The target was a STAS/SEC14 domain-containing protein from Rhizobium.

Target sequence: MIRHDLSQWPLVLSAARGSISPEEQLAFLSDWTSWLDRGEPFSTLRVLTDLGATKHPEGGATEARTWFQSNGGRIKRLVIGMATVVPIAAVKEMSWMNAERLYDVPAQIFDEVNEATMWLASVSAARGKPVHMGHVLRSLTDLCRPS

Starting minibinder sequence: SMEADYEEYKRVIEETDFTEEERKEFLKMLERLYERAKRNVEEEKLSYFDKYGKLPEDLTPEELKEIEQKMDFLFGFTLSWLLFYMFMKKERRR

Structure prediction before any mutation:
């Protein structure tokens, strides 16, 4: 299950819980396309609440490749920063990716929402797009609440 | 499965119009991640001794399935970030 909150645009907030179906992945890529279609710089903060949410479905790498081939240029131009909050077990596996840094798009993995939000606020402020921390934290609390 | 995911990503790397240097780099990264994922499975089995007093040979089929699923999820996560890394690096050179 993936949910988004655009109320803090140009900051997109997302939460994912449980295993992601192929249909949910396609919807997620479609949502990303719609954000890119807005044509203005934006940032994302995604919270993956359990290990099941950390993996794309079978065949998902091929679908993601096709999507990136069509949209990578717009990601490079429009995406200010990408923060992903994951369970701590996944953070240890990804320490090498944080060290590699994605030069065209600032992207980082965290195990805490507060650290991720502060990092995005710093990245966004450098681009003249301040983040309202209280509103962000309130929205994330609601997005991450179990139904 | 981890093997199915590994084969899918290997195909993506081989079939995408990466440069020869990029392809060699990405395949090497994929191999390192896969080897680490296999070690993680064994380490998780061994953790059951510390947690539950069970030797690896005493794990039930259900416990083995749970371990494999957990490690499959972690491997899939590392692969999703490898995918993002590969395509952003490709975009940088365009």
């Amino acid at each position: 299950m993936i949910r988004h909150d655009l109320s803090q645009w140009p900051l997109v907030l997302s939460a994912a819980r449980g295993s992601i179906s192929p249909e949910e992945q396609l919807a997620f890529l479609s949502d990303w396309t719609s954000w890119l279609d807005r044509g203005e710089p934006f940032s994302t903060l995604r919270v993956l609440t359990d290990l099941g949410a950390t993996k794309h479905p079978e065949g998902g790498a091929t679908e993601a490749r096709t999507w990136f081939q069509s949209n990578g240029g717009r990601i490079k131009r429009l995406v200010i920063g990408m923060a992903t909050v994951v369970p701590i077990a996944a953070v240890k596996e990804m320490s090498w990716m944080n060290a590699e840094r994605l030069y065209d798009v600032p992207a980082q993995i965290f195990d805490e929402v507060n650290e991720a939000t502060m990092w995005l606020a710093s990245v966004s402020a450098a681009r003249g797009k301040p983040v309202h921390m209280g509103h962000v934290l309130r929205s994330l609390t609601d997005l991450c609440r179990p139904s | 499965s981890m093997e199915a995911d590994y084969e899918e990503y290997k195909r993506v790397i081989e079939e995408t119009d990466f440069t020869e240097e990029e392809r060699k780099e990405f395949l090497k990264m994929l191999e390192r991640l896969y080897e680490r994922a296999k070690r993680n499975v064994e380490e998780e089995k061994l953790s059951y001794f510390d947690k539950y007093g069970k030797l690896p040979e005493d794990l039930t089929p259900e416990e083995l399935k749970e371990i494999e699923q957990k490690m499959d999820f972690l491997f899939g996560f590392t692969l999703s970030w490898l995918l993002f890394y590969m395509f952003m690096k490709k975009e940088r050179r365009r």

All structures and binding outcomes described here were predicted computationally, and none was measured.

The first design placed methionine at the binder's Thr16, a loop residue that only grazed the target's Arg65 and Gln69. In this variant, the predicted interaction was weakened. Met16 settled against target Arg65, but the binder's Leu83 lost contact with target Ala64 and Phe68. The gain at the edge may have come at the expense of more central packing, and the starting sequence remained the working design.

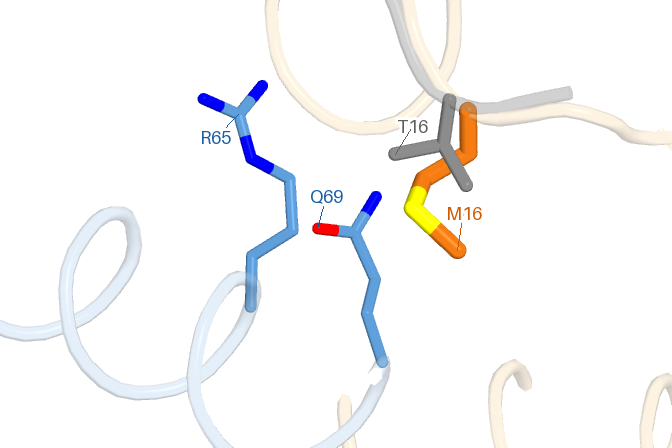
Methionine in place of Thr16 near target Arg65 and Gln69, with the old side chain gray, the new one orange and target residues blue. The close-ups each come from a single predicted structure, whose polar contacts are dashed; only those that persist from model to model count as bonds in the text.

The next design had asparagine in place of Glu15, histidine in place of Phe87 and isoleucine in place of Met88. Glu15, in helix 1, had formed a salt bridge with target Arg65. In helix 3, Phe87 had rested on target Arg65 and Phe68, and Met88 on Phe68 and Ile75. Against the working design, the variant was predicted to bind far more weakly. No reliable bound arrangement emerged. Losing a charge pair while disturbing the cover over target Phe68 was a plausible cause, although no change could be blamed individually.

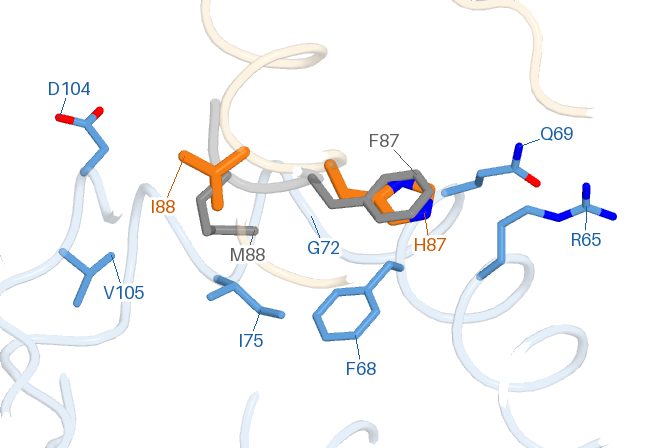
Isoleucine in place of Met88 and histidine in place of Phe87, with target Arg65, Phe68 and Ile75.

Another design combined asparagine in place of Thr16, valine in place of Phe84 and threonine in place of Arg92. Thr16 had been peripheral, whereas in helix 3 Phe84 had lain against target Phe68 and Met82, and Arg92 against Asp104. Upon these changes, the modelled complex formed far less readily. The binder could not be placed with confidence. Valine was perhaps too short to fill the hydrophobic space left by the ring, but its effect was not isolated.

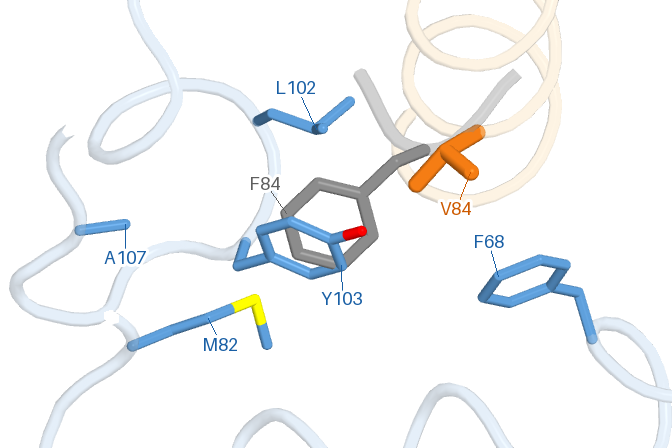
Valine in place of Phe84, with target Phe68, Met82 and Tyr103.

Helix 3 then received aspartate in place of Gly76, phenylalanine in place of Met88 and aspartate in place of Glu91. Gly76 had skirted the target's Thr54, Lys55 and His56, Met88 had touched Phe68 and Ile75, and Glu91 had met Gly72 and hydrogen-bonded with the backbone of Gly73 and with Lys76. For this variant, the predicted strength of binding persisted. Asp76 formed a salt bridge with target Lys55, Phe88 shifted to Lys76, Val105 and Pro106, and Asp91 held no lasting contact. Gains and losses may have cancelled, and the changes were not kept.

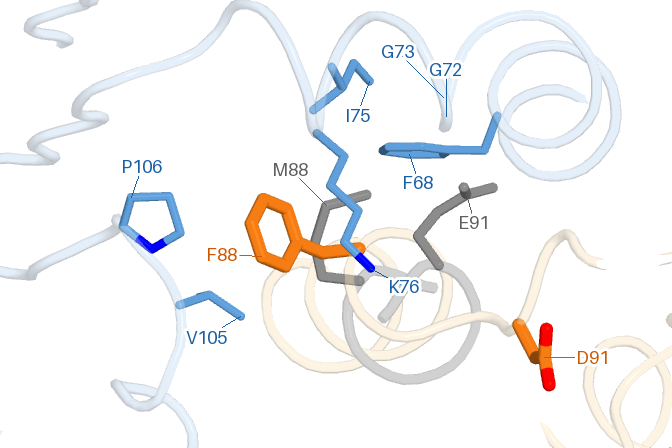
Phenylalanine in place of Met88 and aspartate in place of Glu91, with target Phe68, Gly73, Lys76 and Val105.

Asparagine was next tried in place of Arg92, which had leaned on target Asp104. In this variant, the computed interaction was preserved. Asn92 only brushed the target's Lys76, Tyr103 and Asp104, suggesting that the arginine contact near the helix end contributed little. The working design was unchanged.

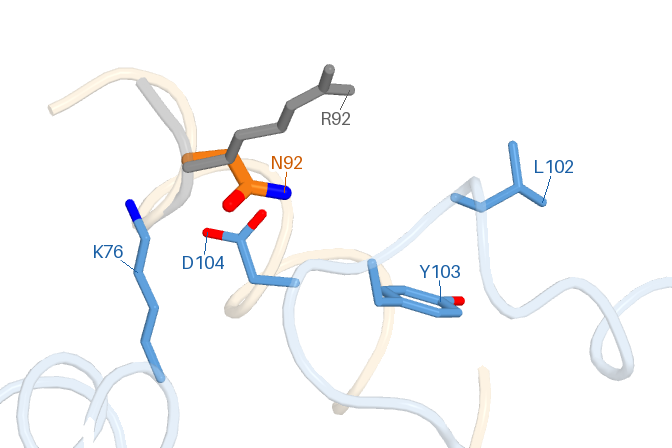
Asparagine in place of Arg92, with target Lys76, Tyr103 and Asp104.

The following design had methionine in place of Arg36, arginine in place of Phe73 and histidine in place of Phe77. Arg36, in helix 2, had formed a salt bridge with target Glu93. In helix 3, Phe73 had covered target Leu51, Gly52 and Lys55 and made a backbone hydrogen bond with Thr54, while Phe77 had nestled among Thr54, Val86, Ala90, Met94 and Ile109. This variant was expected to bind more weakly than the working design. Met36 found no stable partner, and Arg73 retained only target Leu51 and Gly52. His77 hydrogen-bonded to target Thr54 but lost Val86, Ala90 and Ile109. Polar side chains probably suited this largely hydrophobic surface poorly, though the changes were not separated.

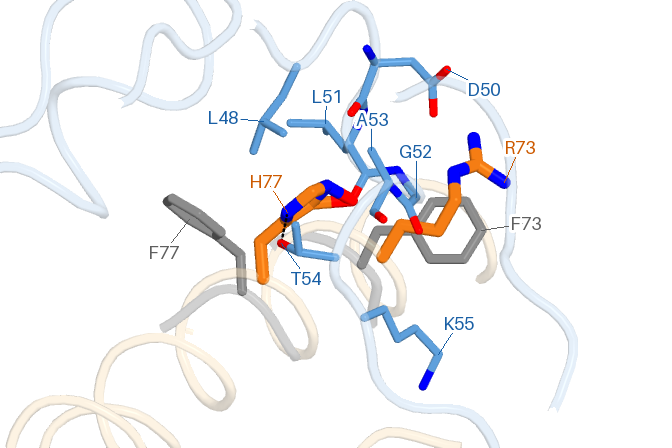
Histidine in place of Phe77 and arginine in place of Phe73, with target Leu51, Gly52, Thr54 and Lys55.

Histidine was then put in place of Trp81, whose ring spread from helix 3 over the target's Met94, Met97, Ala107 and Ile109. Upon this change, the complex was predicted to form about as readily. His81 still reached target Met94 and Ile109, so the full bulk of tryptophan appeared unnecessary. The change was not carried forward.

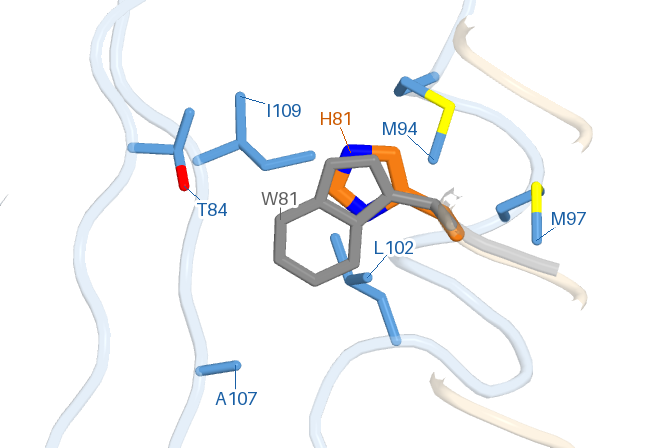
Histidine in place of Trp81, with target Met94, Met97, Ala107 and Ile109.

A further design set serine in place of Asp72 and glutamine in place of both Ser80 and Trp81, all in helix 3. Asp72 had formed a salt bridge with target Lys55, Ser80 had scarcely reached Thr54 and His56, and Trp81 had occupied the patch around Met94. For this variant, the predicted strength of binding grew, and it became the working design. Gln80 hydrogen-bonded to the backbone of target Thr54 and lay against Lys55 and His56, and the binder's Phe77 gained a main-chain hydrogen bond with Thr54. Gln81 still touched target Met94 and Met97, while Ser72 gave up the salt bridge. A closer fit around target Thr54 may have outweighed the losses, but the credit belonged to the changes jointly.

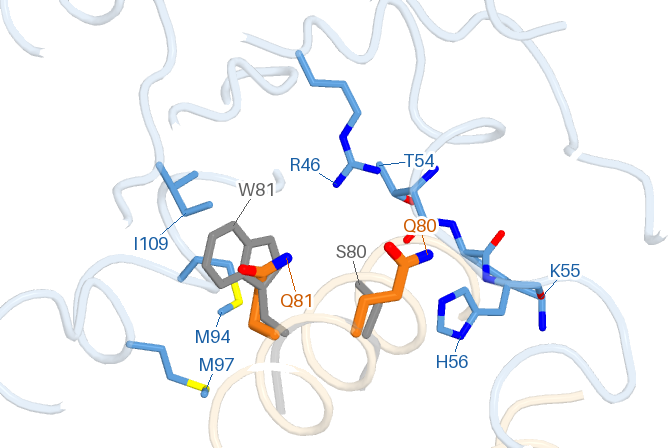
Glutamine in place of Trp81 and Ser80, with target Thr54, Lys55, His56, Met94 and Met97.

On this background, serine was tried in place of Glu8, a helix 1 residue that touched target Gly59 and Ala61 and hydrogen-bonded to Thr62 and the backbone from Gly60 to Thr62. In this variant, the modelled interaction was preserved. Ser8 hardly reached target Ala61, while the binder's Ser72 gained a hydrogen bond to Lys55. The glutamate's bonds may have done little more than repay the cost of shedding water. Glu8 nevertheless stayed in the working design.

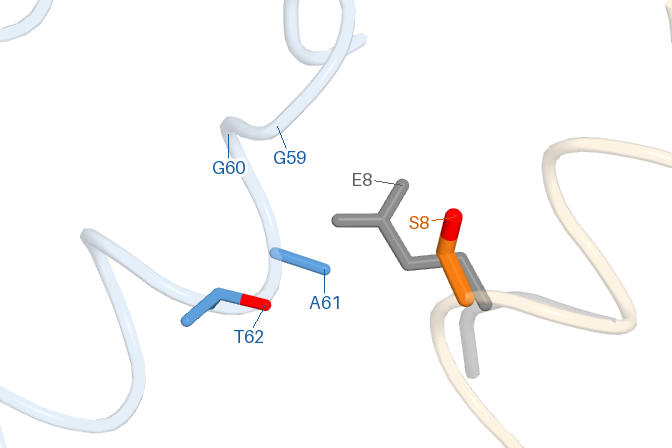
Serine in place of Glu8, with target Gly59, Gly60, Ala61 and Thr62.

Proline was then introduced in place of Asp17, a loop residue with no persistent target contact. The variant and the working design were predicted to bind about equally. Pro17 only grazed target Gln69, as suited a position at the margin of the interface, and it was not retained.

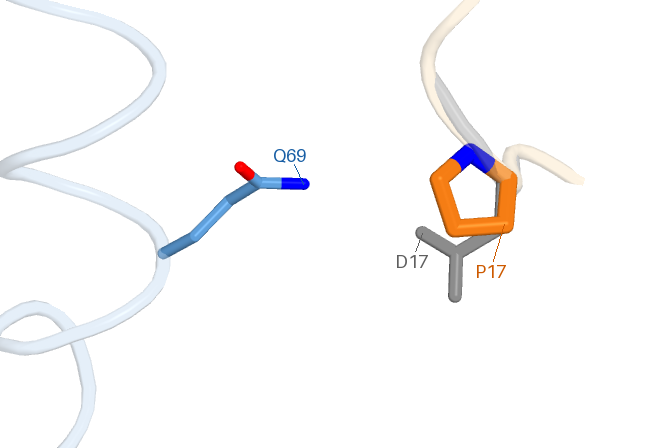
Proline in place of Asp17, with target Gln69.

The next design had glycine in place of Arg36, the salt-bridge partner of target Glu93. Upon this change, the modelled complex formed about as readily. Gly36 made no lasting contact, which suggested that the bridge was dispensable, as charge pairs exposed to water often are. The working design kept its arginine.

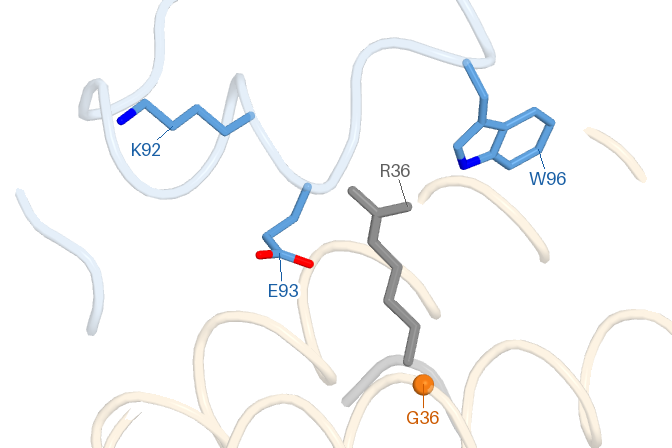
Glycine in place of Arg36, with target Lys92, Glu93 and Trp96.

Phenylalanine was next placed at Tyr9 in helix 1, which had hydrogen-bonded to target His56 and rested on Ala61. For this variant, the computed strength of binding grew, and it became the working design. Phe9 lay against both residues. The binder's Glu8 now hydrogen-bonded to target His56, Asp5 touched His56 instead of pairing with Lys55, and Leu83 reached Ala61, although Gln80 lost its bond to Thr54. Removing the hydroxyl probably let the ring and its neighbours settle more favorably around the histidine.

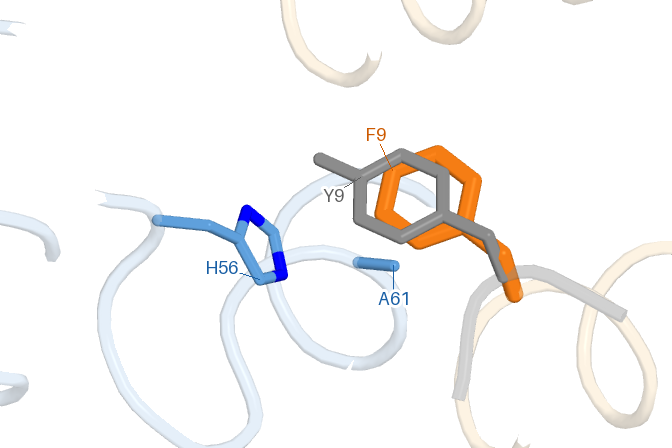
Phenylalanine in place of Tyr9, with target His56 and Ala61.

Another design carried lysine in place of Arg36, methionine in place of Leu74 and lysine in place of Glu91. Arg36 had paired with target Glu93 and touched Trp96, Leu74 in helix 3 had contacted Leu51, Ala90 and Glu93, and Glu91 had bonded to Gly73 and Lys76. In this variant, the predicted interaction was weakened. Lys36 barely reached target Glu93, Met74 kept only Glu93, and Lys91 had no steady partner. Since position 36 had tolerated glycine, the likelier causes were lost hydrophobic packing at 74 or a positive charge near target Lys76.

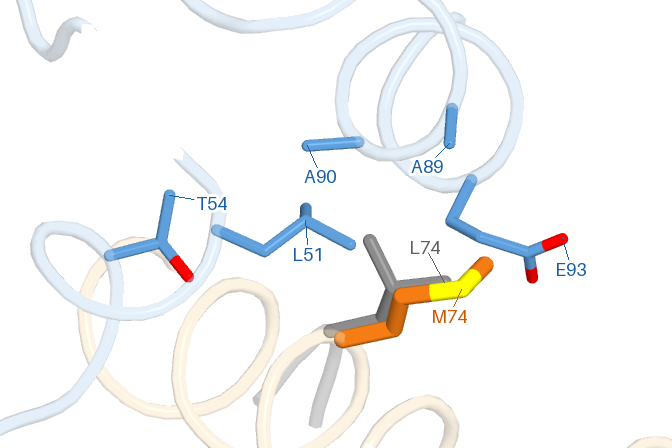
Methionine in place of Leu74, with target Leu51, Ala90 and Glu93.

The design that followed had arginine in place of Glu8, glutamate in place of Arg36 and tyrosine in place of Arg92. Glu8 had hydrogen-bonded to target His56 and the stretch from Gly60 to Thr62, while the arginines had formed salt bridges with Glu93 and Asp104, respectively. Compared with the working design, this variant was expected to bind far more weakly. No dependable complex was obtained. Each position had tolerated a small neutral residue, so the reversed charges may have been responsible, with Glu36 facing target Glu93 and Arg8 facing backbone amides suited to an anion.

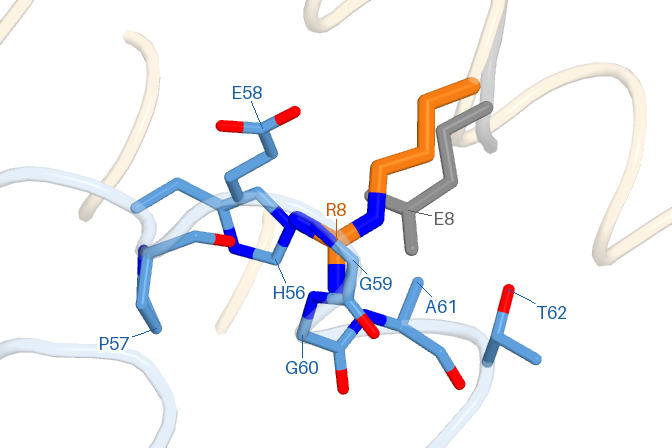
Arginine in place of Glu8, laid onto the earlier design's pose, with target His56 and Gly59 to Thr62.

Leucine was then tried in place of Glu8, with its hydrogen bonds to target His56 and Gly60 to Thr62. Upon this change, the complex was predicted to form less readily. Leu8 touched only target Ala61, while the binder's Asp5 lost His56 and Val12 lost Ala61. Serine had been tolerated, albeit before Phe9 was introduced, so the cost perhaps came from hydrophobic bulk beside polar backbone groups rather than from lost bonds alone.

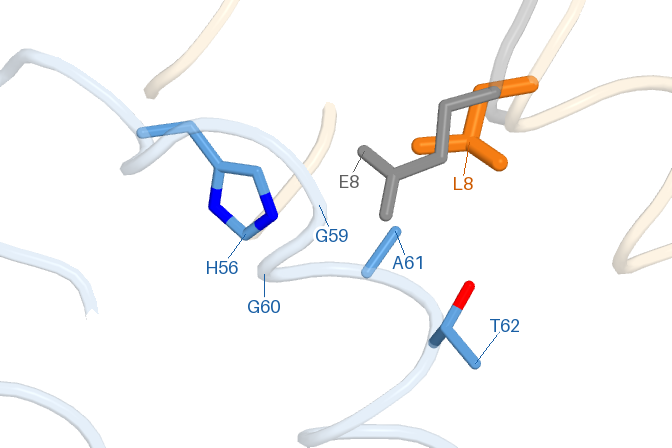
Leucine in place of Glu8, with target His56, Gly60, Ala61 and Thr62.

A further design had tyrosine in place of both Phe9 and Phe73, and aspartate in place of Glu91. Phe9 had touched target His56 and Ala61, Phe73 the stretch from Leu51 to Lys55, and Glu91 Gly72, Gly73 and Lys76. For this variant, the predicted strength of binding shrank. Both tyrosines kept the earlier contacts, but Asp91 lost the bond to target Lys76 and the binder's Glu8 lost a bond to Thr62. Restoring Tyr9 reversed a favorable change and probably contributed, although the other changes could not be excluded.

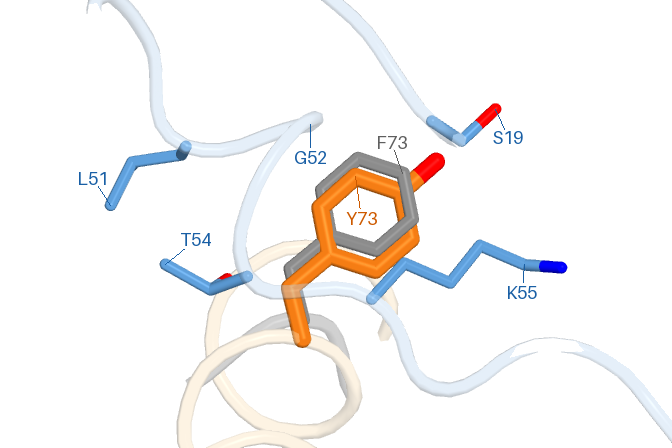
Tyrosine in place of Phe73, with target Leu51, Gly52, Thr54 and Lys55.

The best design overall therefore differed from the start by Phe9, Ser72, Gln80 and Gln81. It was predicted to bind far better than the starting design, with a confidently modelled interface.

Final sequence: SMEADYEEFKRVIEETDFTEEERKEFLKMLERLYERAKRNVEEEKLSYFDKYGKLPEDLTPEELKEIEQKMSFLFGFTLQQLLFYMFMKKERRR

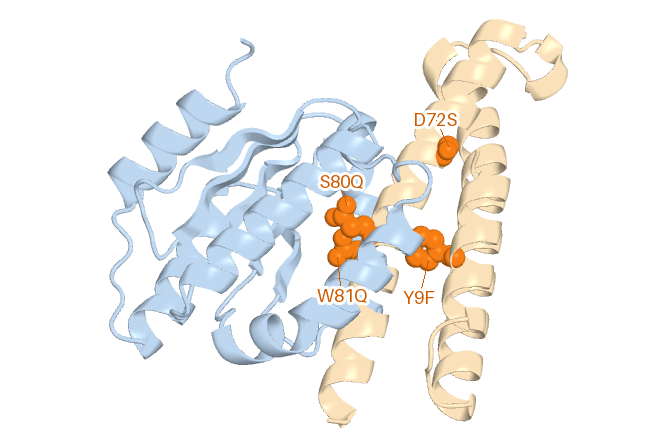
The final complex, with the target pale blue, the binder pale orange and side chains that differ from the start as orange spheres.

Taken together, the predictions favored a hydrophobic face on binder helix 3. Phe73 and Leu74 covered target Leu51, Phe77 sat among Leu48, Val86, Met94 and Ile109, and Phe84, Phe87 and Met88 surrounded Phe68. Designs that made these positions polar or smaller fared worse, though always with other changes present. Glutamine at 80 and 81 was favored together with Ser72, with Gln80 ultimately hydrogen-bonding to target Arg46. In helix 1, the predictions favored phenylalanine over tyrosine at 9, against target His56 and Ala61, and glutamate or a small polar residue at 8. The arginines at 36 and 92 appeared individually dispensable. The features to avoid were leucine at 8, methionine at 16 and, less certainly, reversed charges at 8, 36 and 91.